# Side-chain substitutions in a minibinder against mouse SPO11

The target was the Topo IIA-type catalytic domain of mouse SPO11, the protein that makes the DNA double-strand breaks that start meiotic recombination. Its site was a largely hydrophobic surface formed by neighboring helices and bordered by charged and polar residues.

Target sequence: ASSSEVLTAIENIIQDIIKSLARNEVPAFTIDNRSSWENIMFDDSVGLRMIPQCTTRKIRSDSPKSVKKFALILKVLSMIYKLIQSDTYATKRDIYYTDSQLFGNQAAVDSAIDDISCMLKVPRRSLHVLSTSKGL

Starting binder sequence: SRLAVWVAERHVIVKRYGDQFKDDKLKGKKEDEIQAELFIALFNLIVGMIERSKDPKTKAFLERRALALFPRLEKAVKRIRAQ

Here is the predicted structure of the unmutated complex.
Amino acid sequence: ASSSEVLTAIENIIQDIIKSLARNEVPAFTIDNRSSWENIMFDDSVGLRMIPQCTTRKIRSDSPKSVKKFALILKVLSMIYKLIQSDTYATKRDIYYTDSQLFGNQAAVDSAIDDISCMLKVPRRSLHVLSTSKGL
Amino acid sequence: SRLAVWVAERHVIVKRYGDQFKDDKLKGKKEDEIQAELFIALFNLIVGMIERSKDPKTKAFLERRALALFPRLEKAVKRIRAQ
Repeated sequence: ASSSEVLTAIENIIQDIIKSLARNEVPAFTIDNRSSWENIMFDDSVGLRMIPQCTTRKIRSDSPKSVKKFALILKVLSMIYKLIQSDTYATKRDIYYTDSQLFGNQAAVDSAIDDISCMLKVPRRSLHVLSTSKGL
Repeated sequence: SRLAVWVAERHVIVKRYGDQFKDDKLKGKKEDEIQAELFIALFNLIVGMIERSKDPKTKAFLERRALALFPRLEKAVKRIRAQ
């Protein structure tokens, strides 16, 4: 996916959040459960494969259990937007160290990036986020 | 322009939060900090979208929403500072 396509996909998600706020509705992210066994079926010809309609989960902004995850996803998404817009790249460690107290640990950043990749349906490289150890 | 006003207001809010988040008195207030970070991130995204948009209707809609978010962001900062 091109940088322009990724930016537009982010913008569509943000417009949905804005519309929810305007209607006094709870904003949420909807993310595919790609790794869930619920999304996998057996096919006699190829074995295991993803079902055509993946299950999804919502990360709501109004629950004590999920509000932090919602904010972390939104923060990382804002960083990714700026990276793509400026045609620059950052590692997962770079992102973590922008606010290590807020993120708490590297796993929280990694999880947010994976959720964004799933939500936007693009590989991590298209988000301008690089692995620190592999250079991929 | 209206975009320049939005950018200036964002800068003031981000600077205010940055200084306050380094204050030890705010370290125990994670939920208010999360709320503030949420609104800062959303505000920054809206500003970026306004800067990129070429459609006047979309730009005007985004500008109205950024204005509506500013009081919520300021309220969140005040809650952090009051504790």

The 83-residue binder laid its second helix across target Ile14, Ile17, Ile18, Phe70, Leu74 and Tyr81. All structures and effects were computed, not measured, with each effect resting on how a structure prediction model rated the interface. Each binder mutant was made from, and compared with, the working design, meaning the best one up to that point.

## The middle of helix 2 and the flanking helices

The first mutant combined Ala41Ser and Arg65Lys. Ala41, in helix 2, lay against target Leu74 and Lys75, while Arg65, in helix 3, touched target Ile18. The pair was predicted to improve binding and became the working design. Ser41 kept only the contact with target Leu74, and Lys65 still reached target Ile18. A small hydroxyl may suit this partly polar spot, but neither substitution was tested alone.

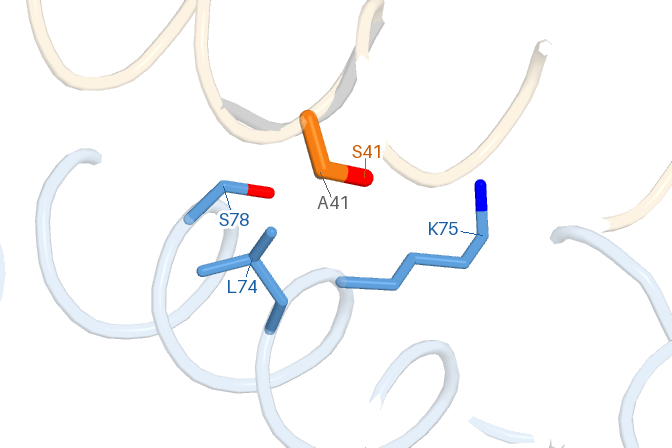
Ala41Ser beside target Leu74, Lys75 and Ser78, with the old side chain in gray, the new one in orange and target residues in blue. In every panel, a dashed line is a polar contact in that particular model; the text goes by what most predictions agree on, which may be fewer bonds.

Ser41Tyr and Leu42Phe placed aromatic rings at positions that had touched target Leu74 and Ile17, respectively. Predicted affinity decreased sharply. The binder could no longer be placed reliably on the target, perhaps because two adjacent rings were too bulky for the helices to close together.

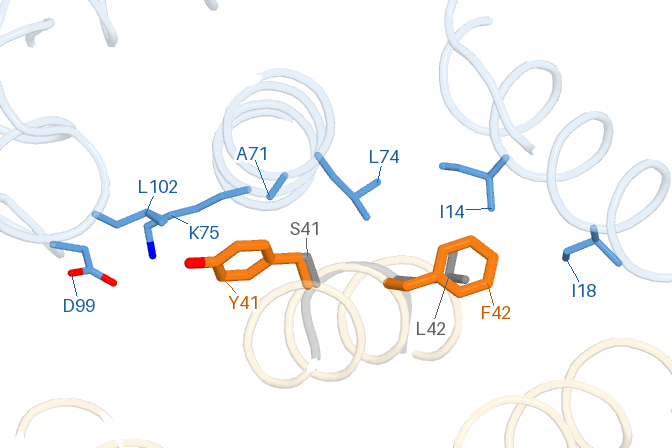
Ser41Tyr and Leu42Phe with target Ile14, Ile18, Ala71, Leu74 and Lys75.

Lys22Ala changed a helix 1 residue with no consistent target contact, and Leu38Ile changed one resting on target Phe70 and Ala71. This mutant was predicted to bind better, and both substitutions were carried forward. Ile38 kept the same partners, Ala22 grazed target Gln101, and binder Phe61 came against target Ile18. Isoleucine may have fitted the patch better, or removing the lysine may have helped at the rim.

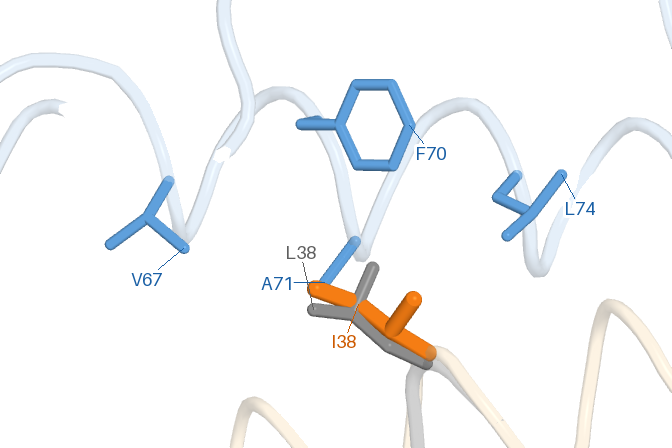
Leu38Ile among target Val67, Phe70, Ala71 and Leu74.

Val12Ser in helix 1 and Arg81Lys in helix 3 replaced residues that had no lasting contact with SPO11. Predicted binding was essentially unchanged, and neither was kept. The new residues also stayed off the target. Elsewhere, binder Lys25 gained a salt bridge to target Asp99, and binder Gly48 lost its backbone hydrogen bond to target Tyr81.

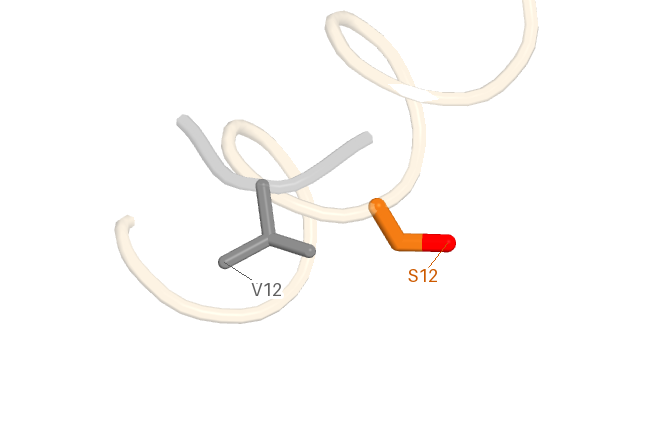
Val12Ser, with no target residue near enough to be drawn.

## Along helix 2 and its margins

Leu42Val was paired with Gly48Val. Leu42 had touched target Ile17, and the Gly48 backbone had hydrogen-bonded to target Tyr81 and Gln85. The pair was predicted to destabilize the complex. Val42 met target Leu21 instead, and Val48 leaned on target Tyr81 without either hydrogen bond. Binder Glu37 also lost its salt bridge to target Lys75, and binder Leu45 left target Leu74, suggesting that the whole helix had shifted.

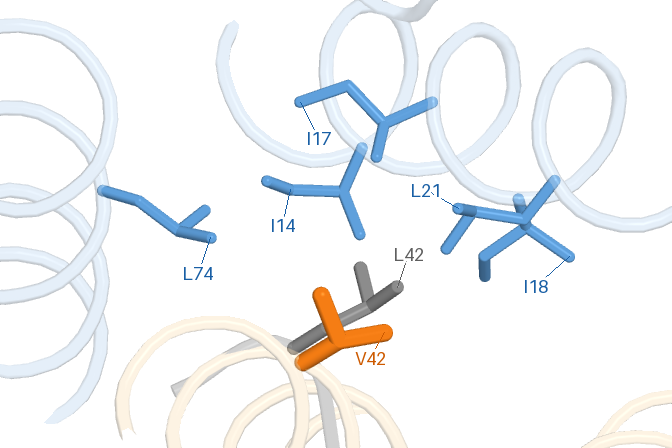
Leu42Val near target Ile14, Ile17, Ile18, Leu21 and Leu74.

Ile34Tyr enlarged a residue early in helix 2 that sat against target Val67 and Lys68. Predicted affinity stayed about level, so isoleucine remained. The ring kept both partners and added target Ala71 and Leu102, but at the other end of the helix, binder Gly48 and Arg52 each lost a hydrogen bond. This edge apparently had room for a ring without rewarding it.

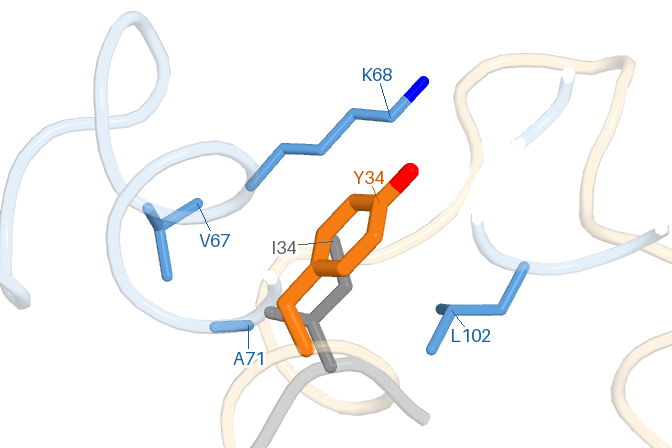
Ile34Tyr beside target Val67, Lys68, Ala71 and Leu102.

Ala22Tyr and Ser41Trp replaced small residues, the first brushing target Gln101 and the second touching target Leu74. The mutant was predicted to bind far worse. Tyr22 hydrogen-bonded to the backbone of target Thr98, and Trp41 spread over target Ala71, Leu74, Lys75 and Leu102. However, binder Glu37 lost target Lys75 and Leu102, and binder Leu45 lost target Leu74. The indole probably displaced existing interactions, a reading consistent with the earlier mutant containing Tyr41.

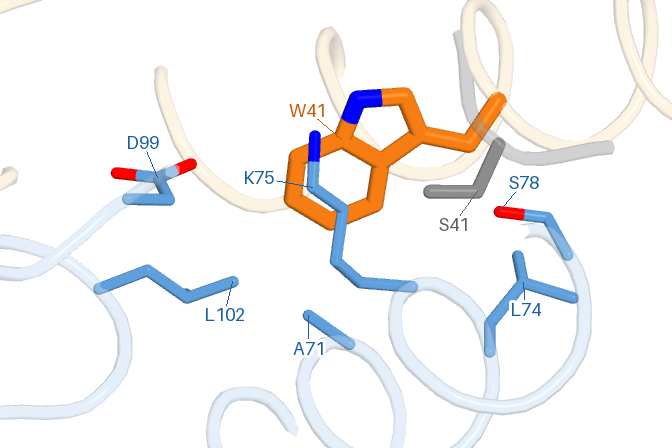
Ser41Trp with target Ala71, Leu74, Lys75, Ser78, Asp99 and Leu102.

Glu51Ser and Arg72Leu removed charges from residues that only skimmed target Gln85 and Leu21, respectively. The complex was predicted to be about as stable as before, and the working design was retained. Ser51 formed a hydrogen bond to target Gln85, while Leu72 made no consistent contact. An exposed hydrogen bond competes with water, which may explain why this one brought no evident benefit.

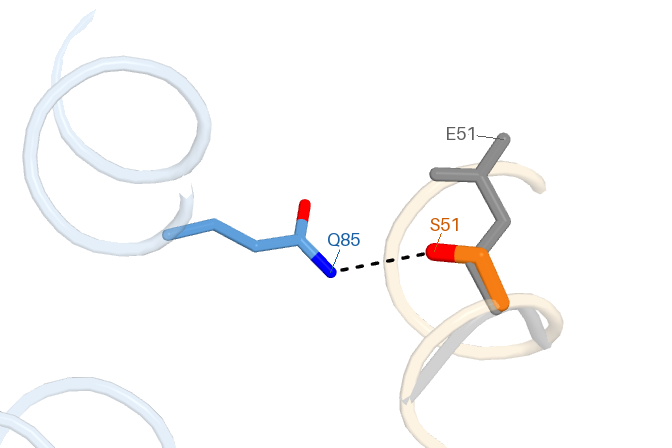
Glu51Ser next to target Gln85.

## The loop before helix 2 and the hydrophobic center

Lys27Asn shortened a loop residue lying against target Gln101, and Leu42Trp enlarged the residue on target Ile17. Together they were predicted to impair binding. Asn27 lost touch with the target, whereas Trp42 reached target Ile14, Ile17, Ile18 and Leu74. Broader contact was thus no guarantee of a better fit. The ring may have crowded the interface, or the lost loop contact may have mattered.

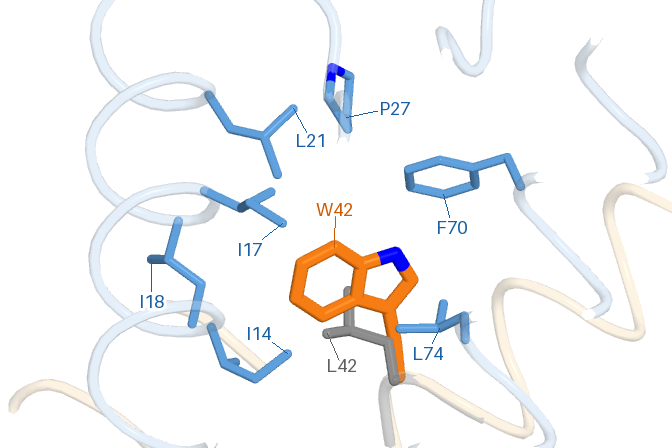
Leu42Trp among target Ile14, Ile17, Ile18, Leu21, Phe70 and Leu74.

Asp24Ser altered a loop residue in marginal contact with target Gln101, and Ile46Leu altered a helix 2 residue resting on target Ile18. There was no appreciable change in predicted affinity, and the pair was set aside. Both new residues kept their predecessors' contacts, suggesting that either aliphatic isomer could serve at position 46.

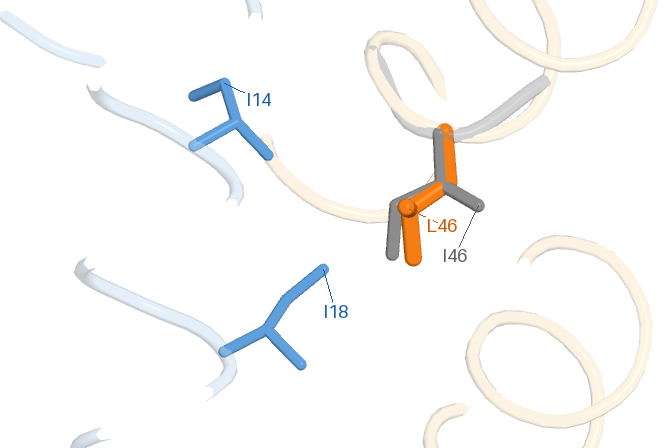
Ile46Leu beside target Ile14 and Ile18.

Leu42Gly removed the side chain that touched target Ile17, while Gly48Trp added one where the backbone had bonded to target Tyr81 and Gln85. The combination was predicted to destabilize the complex severely. No dependable bound arrangement emerged. Glycine could have left a cavity and loosened the helix, and tryptophan could have blocked its close approach to the target.

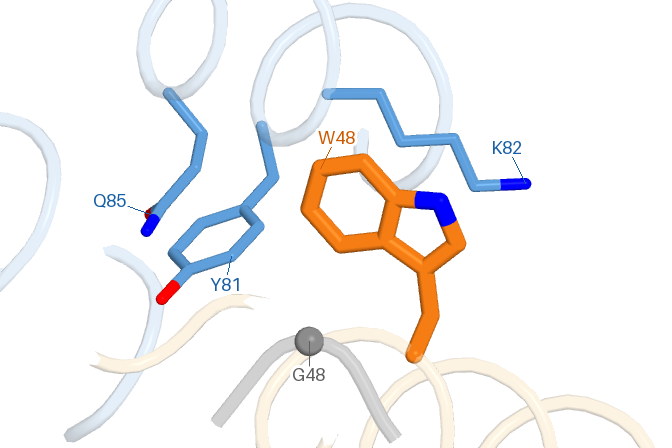
Gly48Trp with target Tyr81, Lys82 and Gln85.

Asp24Gly was made alone, at the loop position that lightly touched target Gln101. Predicted affinity increased greatly, and this mutant became the working design. Gly24 still only grazed that glutamine, and binder Phen61 contact aside, nothing else changed: that residue, Phe61, simply left target Ile18. The contacts therefore did not explain the gain. Since serine had also removed the charge without evident benefit, glycine may have allowed a loop conformation that other residues adopt less easily.

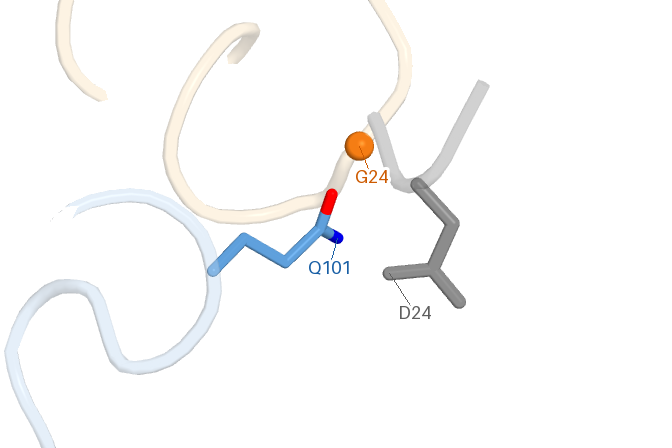
Asp24Gly near target Gln101, with the old binder superimposed on the new pose.

## The length of helix 2 and its polar rim

Ile34Tyr was then tested in the Gly24 background, where Ile34 still lay on target Val67 and Lys68. It was again predicted to leave binding much the same and was not adopted. Tyr34 added target Leu102, and binder Gln35 hydrogen-bonded to the backbone of target Ser61. Extra contact at this edge seemed to count for little in either background.

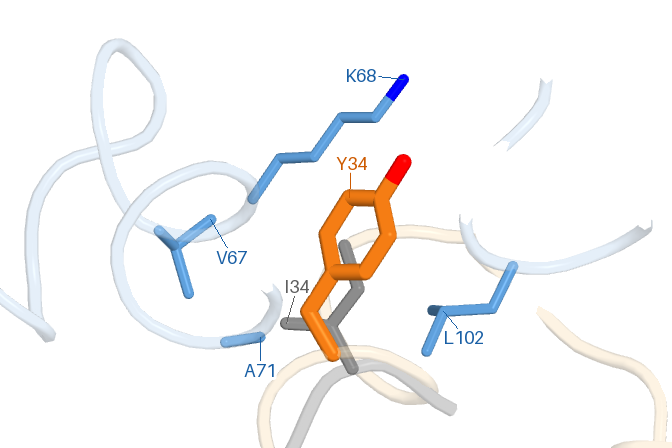
Ile34Tyr with target Val67, Lys68, Ala71 and Leu102.

Leu45Asn was combined with Arg52Leu. Leu45 had nestled among target Ile14, Leu74, Leu77, Ser78 and Tyr81. Arg52 had hydrogen-bonded to target Ser4, touched target Leu7 and formed a salt bridge with target Glu11. The mutant was predicted to bind much worse, and its position on the target became uncertain. Burying a polar amide in a hydrophobic pocket was probably costly, as was removing the arginine's polar bonds, though their shares could not be separated.

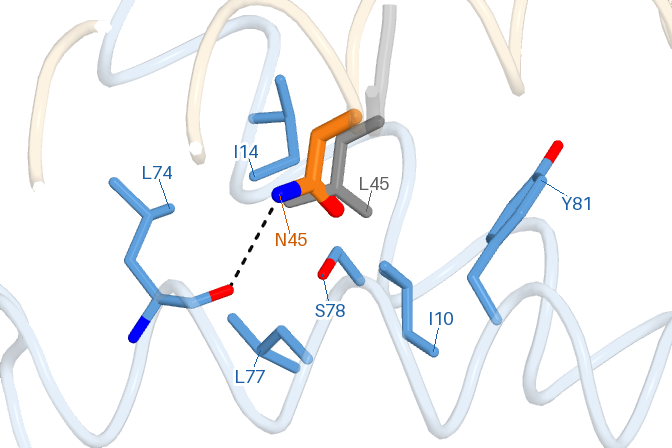
Leu45Asn among target Ile10, Ile14, Leu74, Leu77, Ser78 and Tyr81.

Glu31Gly in helix 2 and Phe61Tyr in helix 3 changed residues with no persistent target contact in the working design. They were predicted to impair binding strongly. Gly31 stayed clear of the target and Tyr61 just reached target Ile18, so direct contacts explained little. Binder Leu42 and Leu45 lost target Ile17 and Leu77, respectively, while binder Tyr17 and Gln20 met target Leu21. A helix-weakening glycine or a poorly accommodated hydroxyl may have altered the binder's fold or seating.

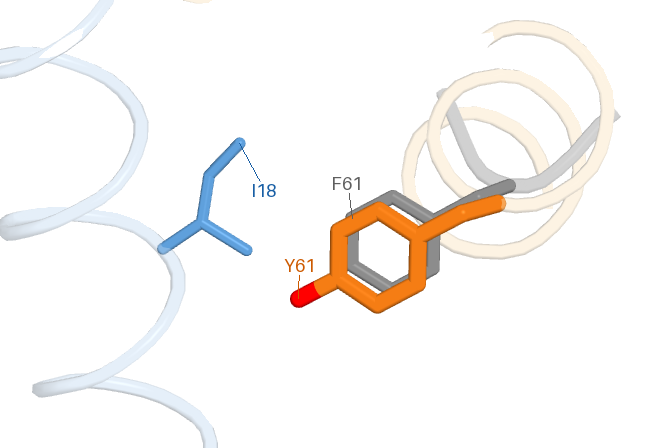
Phe61Tyr near target Ile18.

Phe21Leu replaced a helix 1 residue that brushed target Asp99. It came with Glu37Arg, at a residue that formed a salt bridge with target Lys75, touched target Leu102 and sat near the like-charged target Asp99. Predicted stability was about the same, and neither substitution was kept. Leu21 grazed target Gln101, while Arg37 paired with target Asp99 and still touched target Leu102. With both charges available nearby, one salt bridge apparently stood in for the other.

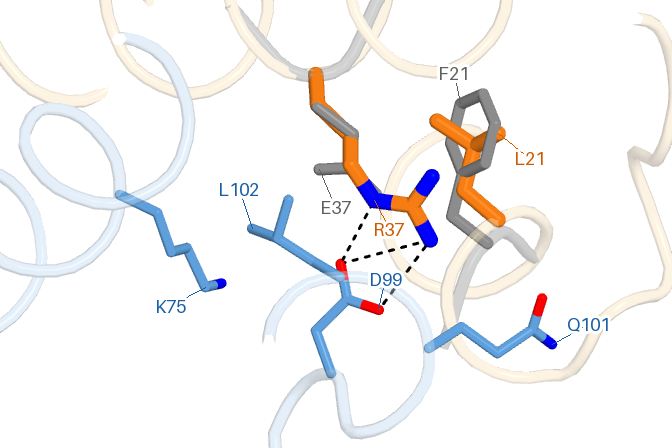
Glu37Arg and Phe21Leu with target Lys75, Asp99, Gln101 and Leu102.

Leu45Ile reshaped the residue in the pocket between target Ile14, Leu74 and Tyr81, and Glu51Asp shortened one at the fringe of target Lys82 and Gln85. Predicted affinity hardly moved, leaving the working design in place. Ile45 kept its pocket contacts except target Leu74, which binder Leu42 picked up, and Asp51 skimmed target Gln85. Hydrophobic character seemed more important here than exact branching.

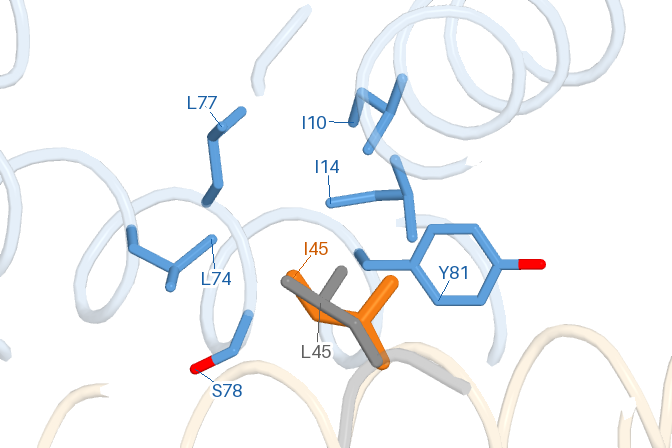
Leu45Ile among target Ile10, Ile14, Leu74, Leu77, Ser78 and Tyr81.

Gly24Leu and Gly48Ile added side chains where the loop had grazed target Gln101 and the helix backbone had hydrogen-bonded to target Gln85. A large decrease in predicted affinity followed. Leu24 made no consistent contact, and Ile48 pressed on target Tyr81, Lys82 and Gln85 without the hydrogen bond. Binder Leu42 lost target Ile17, and binder Leu45 lost target Leu74 and Leu77. Isoleucine may have propped the helix away from the site, while leucine probably undid the benefit of the loop glycine.

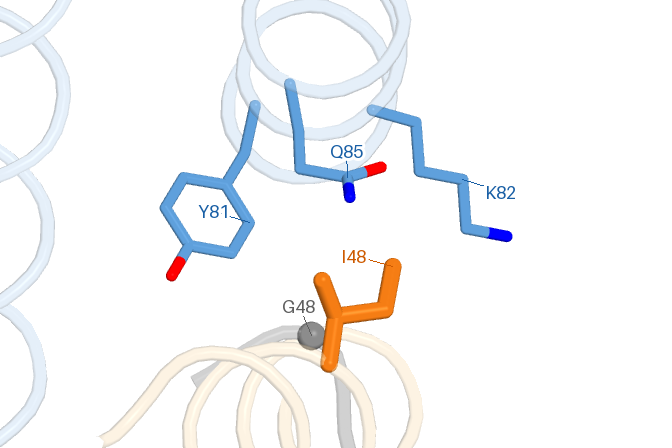
Gly48Ile beside target Tyr81, Lys82 and Gln85.

## The interface as a whole

The best design carried Lys22Ala, Asp24Gly, Leu38Ile, Ala41Ser and Arg65Lys. It was predicted to bind far better than the starting binder, and its interface was modelled with confidence.

Final binder sequence: SRLAVWVAERHVIVKRYGDQFADGKLKGKKEDEIQAEIFISLFNLIVGMIERSKDPKTKAFLERKALALFPRLEKAVKRIRAQ

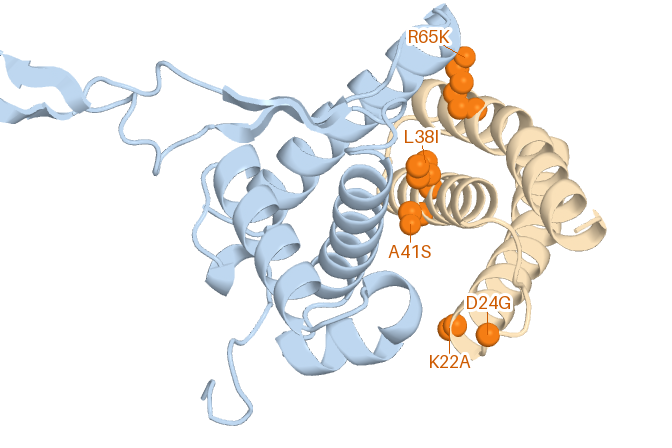
The whole final complex, with the target in pale blue, the binder in pale orange and side chains that differ from the start as orange spheres.

The predictions favored a closely seated helix with medium-sized aliphatic side chains: binder Ile38 on target Phe70 and Ala71, Leu42 on target Ile17, Ile46 on target Ile18, and leucine or isoleucine at position 45 in the central pocket. Polar contacts flanked this strip, with binder Arg52 engaging target Ser4 and Glu11, and position 37 accepting either charge tested. Binder positions 41 and 48 fared best when small, as serine and glycine, whereas position 34 took isoleucine or tyrosine. Glycine at loop position 24 gave the only predicted gain traceable to a single substitution.

The predictions disfavored mutants with aromatic rings at binder position 41, larger or smaller replacements for Leu42, or bulky side chains at position 48. They also disfavored a polar residue at 45 combined with loss of Arg52, and Glu31Gly combined with Phe61Tyr. All of these cautions came from paired substitutions. Overall, preserving the close fit of helix 2 was predicted to serve binding better than adding contacts with larger side chains.